Designing a minibinder against a Dyadobacter OmpA family protein

A tyrosine projects from a helix at the centre of this site, with charged side chains and a glycine-containing loop nearby. It belongs to the target, an OmpA family protein from Dyadobacter.

Target sequence: MDKQAQELKQAIPDATVERVGEGINLTFNSGLLFKLNSSELSEGAKTELKKVGGILSKYDDTQILLEGHTDDTGSDDYNMKLSERRAESVSKYLESQNIPSARLRTKWYGESQPKFANDSEVNREKNRRVELAIFANDTMKKDAEKGEIR

Starting 73-residue binder: MEEFKKHMEDFLKKTEGMKMNKDLFYFLMDGLHSYLELYIAENPDLSEEEINEVRKMFKSVNEIMAERLKAMQ

The two are predicted to dock like this:
Amino acid sequence: MDKQAQELKQAIPDATVERVGEGINLTFNSGLLFKLNSSELSEGAKTELKKVGGILSKYDDTQILLEGHTDDTGSDDYNMKLSERRAESVSKYLESQNIPSARLRTKWYGESQPKFANDSEVNREKNRRVELAIFANDTMKKDAEKGEIR
Amino acid sequence: MEEFKKHMEDFLKKTEGMKMNKDLFYFLMDGLHSYLELYIAENPDLSEEEINEVRKMFKSVNEIMAERLKAMQ
């Protein structure tokens, strides 16, 4: 995990990469990922996510949880749908980069999980994000251990 | 400001009485959201307080439209 986190930090300097317990959390601001008010990935986003995809393929014994978030600009229902569409767009792109769908899960929260108060454009931009939680695939390790028990 | 407020008011009037489903709701709100973000981008001299005001107006309109959607389901 430390090696993977270091490679991610080097590959995507515009994203935030943090170690969280045994896992890694990546945070992408939606303004960097998507065309204006859209769930369509920008060309810059595709370039960065391709680099992420390469690292995920190199360290392939992990699960990836994608979490969509918005600021408080829209209604709850609108923001839930926007966050869903954005998380799914990132997930579909990673799948197109040969990450198996079995490694990918999505969740979305609309505006309900802010990191910062929605009281300035700087803070709203930080809340408009997609997070990737990367953690070890303990289920596969457990199954392999059961098959090898003597 | 006055132009943005009038646009929000006109949007609510033009959409009053429309038969609303989820697809139309998201289509209209995506369009209005794009208008908001372009307005902010095209007016770089807006203060943070002014930006907060236009975002709150959009949120209010979005909530009104969401209430209209719920009333038709």

The binder's second helix surrounds that tyrosine, target Tyr78, while its third runs along the target's Asp72 to Ser75 loop and reaches target Glu121 and Arg124. All structures and binding effects here come from computation, not experiment. Each mutant edits the baseline, the best binder so far, and is judged against it.

1. Tyr26Ile/Asn62Ser looks, in prediction, like a better binder than the start. Both smaller side chains give up contact with target Tyr78, but Ile26 still rests against target Lys81, and Ser62 keeps the hydrogen bonds to target Ser75. The contacts do not explain the gain or assign it to either edit. Both enter the baseline.

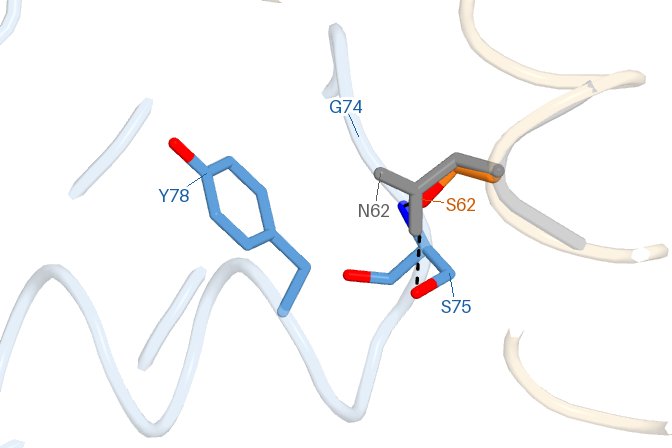
Asn62Ser, with the old side chain gray, the new one orange, and target Gly74, Ser75 and Tyr78 blue. Dashes in these pictures mark polar contacts in a single prediction; only those that persist from model to model count as bonds in the text.

2. Ser34Thr/Glu37Gln is predicted to lower affinity sharply. Both positions go from simply touching target Asn37 to hydrogen bonding with it, yet binder Glu48 and Ile51 lose their hold on target Glu121. That distant loss may outweigh the new bonds.

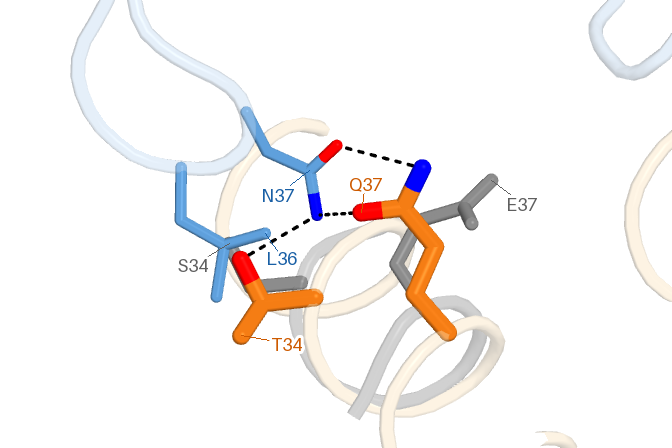
Ser34Thr/Glu37Gln beside target Leu36 and Asn37.

3. With Leu36Arg, the binder is expected to bind far less tightly. Its leucine only grazes target Thr73, and the arginine mutant yields no reliable placement. Perhaps the leucine supports the binder's own helical packing, which a charge would disturb.

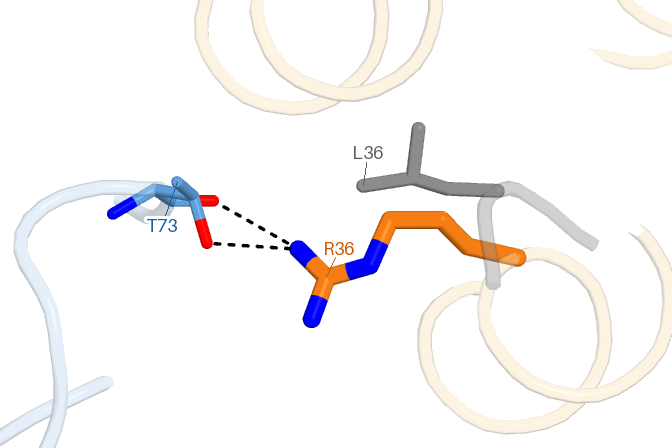
Binder Leu36Arg near target Thr73.

4. Lys59Leu, modelled on the target, is seemingly a much weaker binder. Lysine hydrogen bonds to the backbone of target Asp72 and Gly74 and pairs with target Glu111, whereas leucine merely lies against Gly74. This loop probably needs a polar partner.

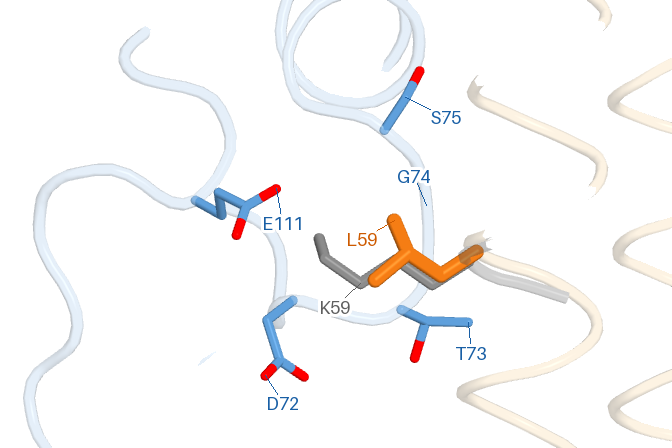
Lys59Leu with target Asp72 to Ser75 and Glu111.

5. It seems that Glu48Asp/Phe58Leu is unfavorable to predicted binding. The shorter Asp48 no longer reaches target Ser120 and Glu121, and Leu58 only skims target Thr73 and Gly74, which the phenyl ring covers. Binder His33 also loses its hydrogen bond to target Tyr78. Either edit could be responsible.

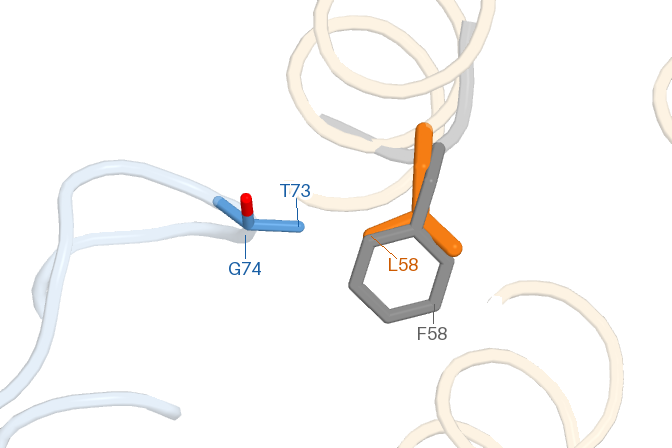
Phe58Leu beside target Thr73 and Gly74.

6. For Asn52His/Phe58Trp, the computed effect is strongly unfavorable. His52 loses the asparagine's hydrogen bond to target Arg124, while Trp58 stays on target Thr73 and Gly74 and extends to Tyr78. The cost could lie in the missing bond, the bulkier ring, or both.

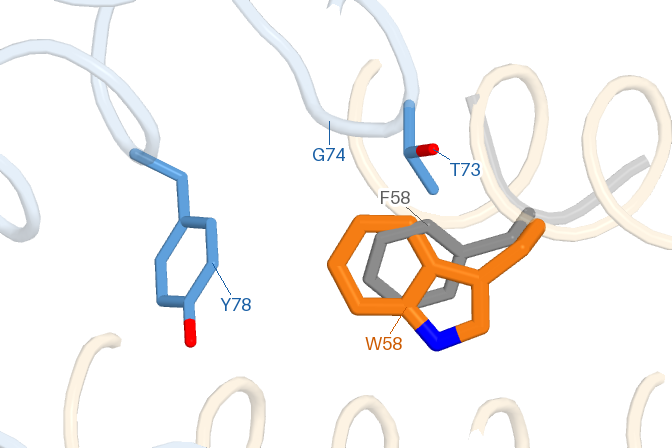
Phe58Trp with target Thr73, Gly74 and Tyr78.

7. Asp30Trp/Ala66Val looks like a far worse binder in the model. Trp30 spreads over target Ser39, Tyr78, Leu82 and Arg85, but sacrifices the aspartate's hydrogen bond to Tyr78 and salt bridge to Arg85. Val66 meets target Asp77 more fully than alanine does, while binder Ser62 loses much of its loop contact. Added surface apparently cannot replace these polar interactions.

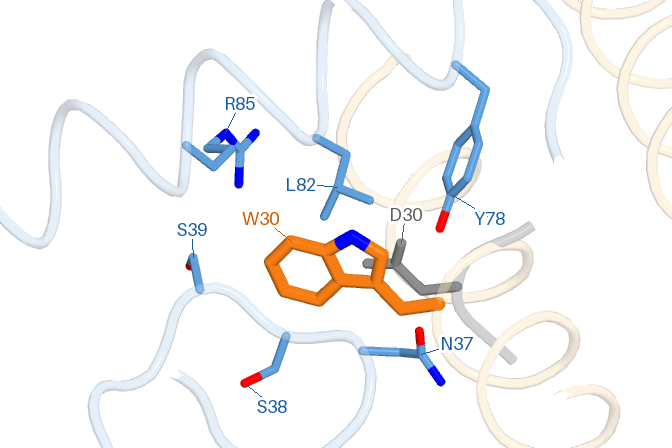
Asp30Trp among target Ser39, Tyr78, Leu82 and Arg85.

8. Arg55Gln is computed to be strongly affinity-lowering. Arginine hydrogen bonds to target Thr73, forms a salt bridge with target Glu121 and lies along target Arg124, despite their like charges. With the shorter, neutral glutamine, no dependable complex emerges, suggesting that this link between loop and helix anchors the binder.

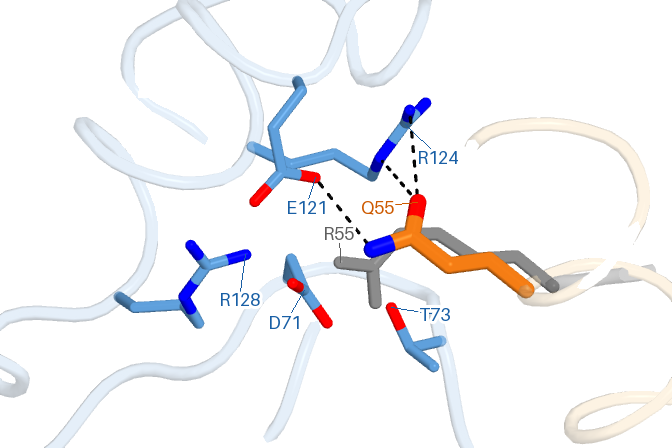
Arg55Gln with target Thr73, Glu121, Arg124 and Arg128.

9. The Phe25Tyr/Lys59Ala mutant is predicted to bind much less tightly. Residue 25 leaves target Tyr78 for target Lys81 and a hydrogen bond to Asp77. Ala59, like leucine earlier, touches target Gly74 without any of lysine's polar bonds. That shared loss is a plausible cause, although Tyr25 may contribute.

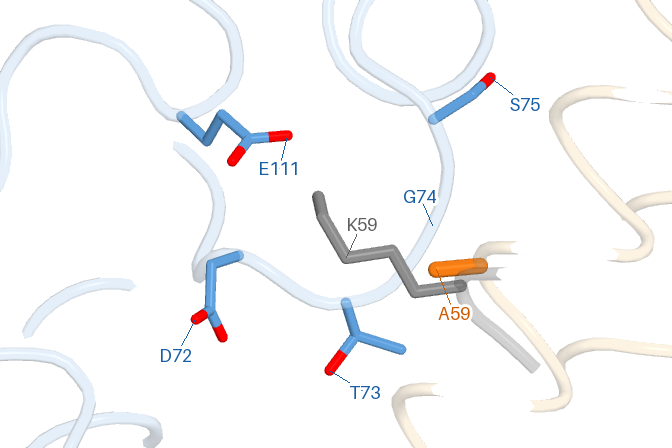
Lys59Ala with target Asp72 to Ser75 and Glu111.

10. Modelled in the complex, Ile26Tyr/Ser34Thr seems no different as a binder, and the baseline stays. Tyr26 regains target Tyr78, and Thr34 adds a hydrogen bond to target Asn37. Unless their effects cancel, both are tolerated, which hints that Asn62Ser matters more in mutant 1 and Glu37Gln in mutant 2.

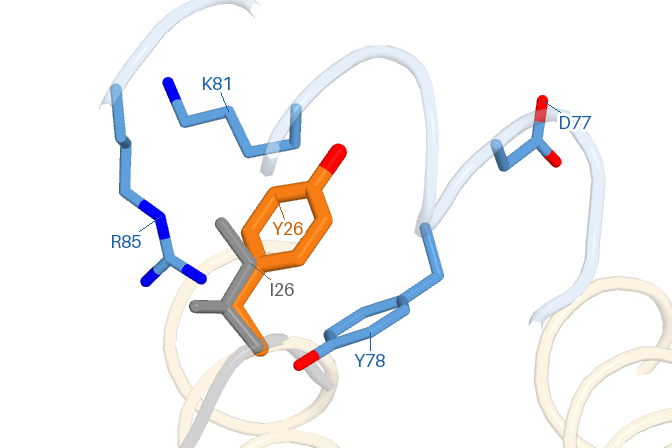
Ile26Tyr with target Asp77, Tyr78, Lys81 and Arg85.

11. Phe58Leu/Ser62Thr appears very unfavorable to computed binding. Leu58 loses target Gly74, and Thr62 keeps the hydrogen bond to the backbone of target Ser75 but not to its side chain. The bond from binder His33 to target Tyr78 again disappears. A flat ring and an unbranched serine may fit this loop more closely.

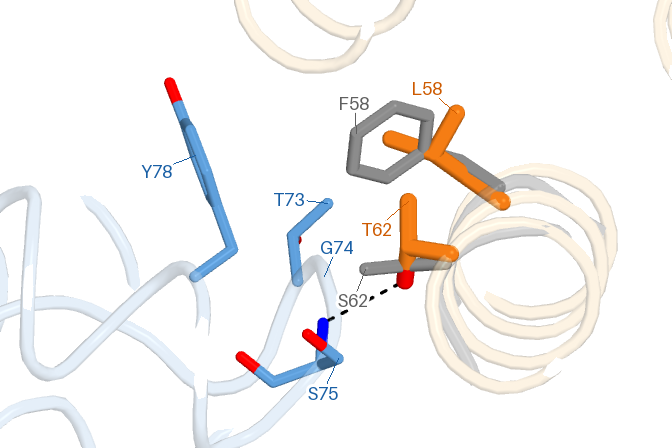
Phe58Leu/Ser62Thr with target Thr73, Gly74, Ser75 and Tyr78.

12. For Ile26Glu, the prediction is unfavorable. Glutamate keeps the contact with target Lys81 and adds a salt bridge to target Arg85, so the contacts do not explain the decline. Partly burying a charge beside binder Asp30 may cost more than the pairing returns.

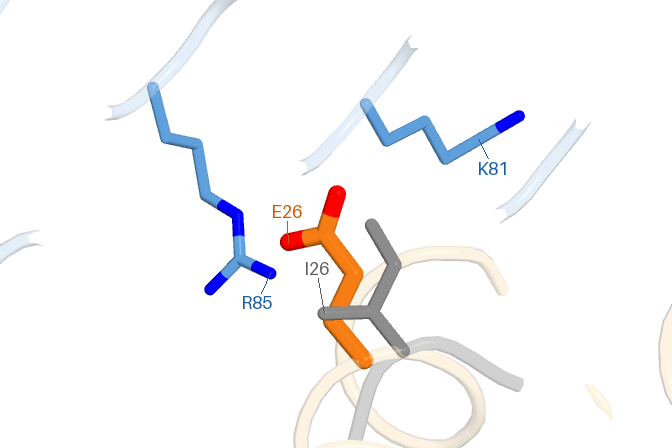
Ile26Glu beside target Lys81 and Arg85.

13. Lys22Glu/Leu38Asn looks like a better binder in the model. Lys22 hardly meets the like-charged target Lys81, whereas Glu22 settles against it in a salt bridge. Asn38 brushes target Leu36, where the binder's leucine has no lasting contact. The charge reversal is the likelier cause, though it is not tested alone. Both edits join the baseline.

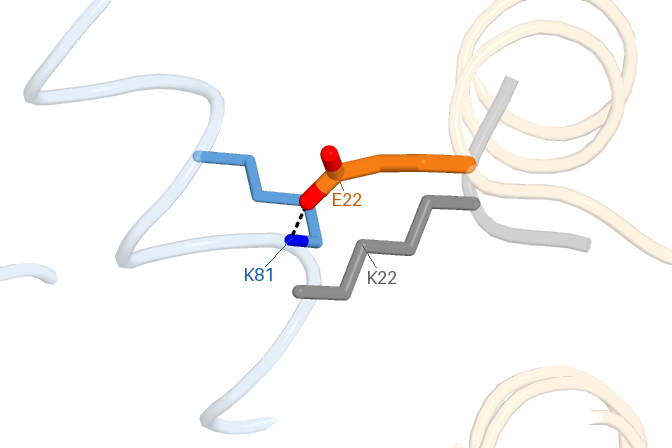
Lys22Glu beside target Lys81.

14. Asn38Ser is predicted to preserve affinity. Either side chain makes only glancing contact with target Leu36, so the choice between them seems to matter little. The baseline keeps Asn38.

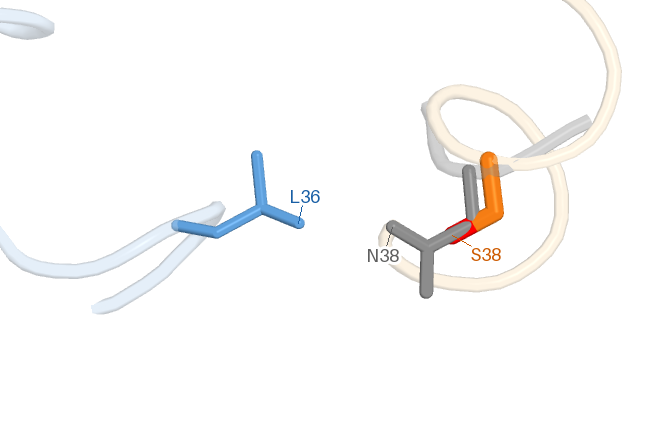
Asn38Ser near target Leu36.

15. Glu22Lys/Ser62His is expected to bind far less tightly. Lys22 gives up the salt bridge to target Lys81. His62 reaches target Tyr78 but loses the bond to the target Ser75 side chain, and binder Lys59 loses its bond to the target Gly74 backbone. Histidine may crowd the loop, compounding the lost charge pair.

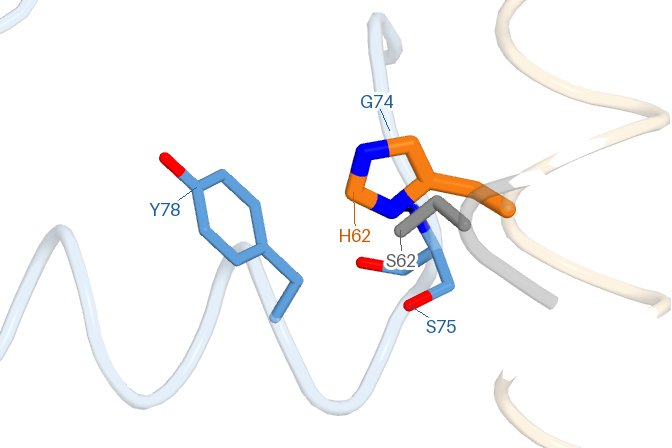
Ser62His with target Gly74, Ser75 and Tyr78.

16. Lys59Thr, modelled on the target, is seemingly a stronger binder and becomes the baseline. Threonine gives up lysine's links to target Asp72 and Glu111, but sits against target Gly74 and keeps the hydrogen bond to its backbone. Binder Arg55 also gains packing against target Thr73. Leucine and alanine touch Gly74 without bonding to it, so that bond probably matters more than the positive charge.

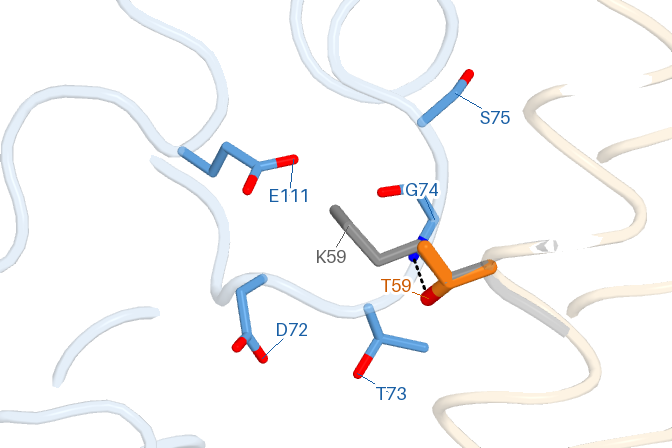
Lys59Thr with target Asp72 to Ser75 and Glu111.

The best design overall carries Lys22Glu/Tyr26Ile/Leu38Asn/Lys59Thr/Asn62Ser. It is predicted to bind far better than the start, with a confidently modelled interface.

Final sequence: MEEFKKHMEDFLKKTEGMKMNEDLFIFLMDGLHSYLENYIAENPDLSEEEINEVRKMFTSVSEIMAERLKAMQ

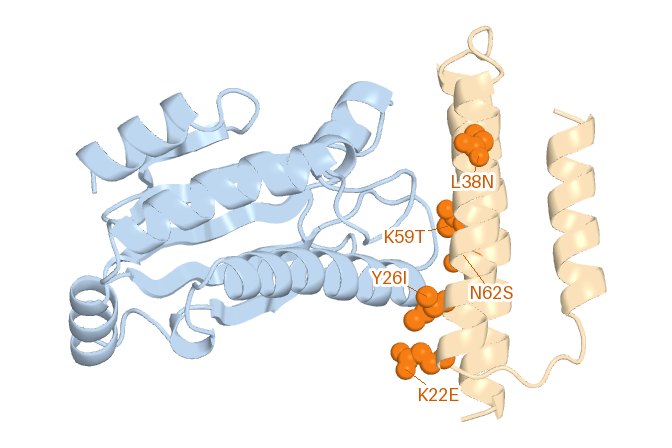
The final complex, with the target pale blue, the binder pale orange, and side chains that differ from the start as orange spheres.

Along the target's Thr73 to Ser75 loop, the predictions favor small hydroxyl side chains that can bond to the backbone, binder Thr59 and Ser62, beside the phenyl ring of Phe58. They also favor a long, positive Arg55 on the binder to span target Thr73 and Glu121, with binder Glu48, Ile51 and Asn52 holding the patch around target Glu121 and Arg124.

Around target Tyr78, the preferred design packs binder Phe25, Met29 and His33 against the ring. Acidic side chains at binder positions 22 and 30 pair with target Lys81 and Arg85, while position 26 fares better uncharged, and binder Lys70 pairs with target Asp77.

The predictions argue against arginine at binder position 36, glutamine at 55 and a nonpolar residue at 59. Less directly, from paired edits, they disfavor replacing binder Phe58 or adding bulk at 30 and 62. Extra contacts are a poor guide here, especially when they displace a well-placed hydrogen bond.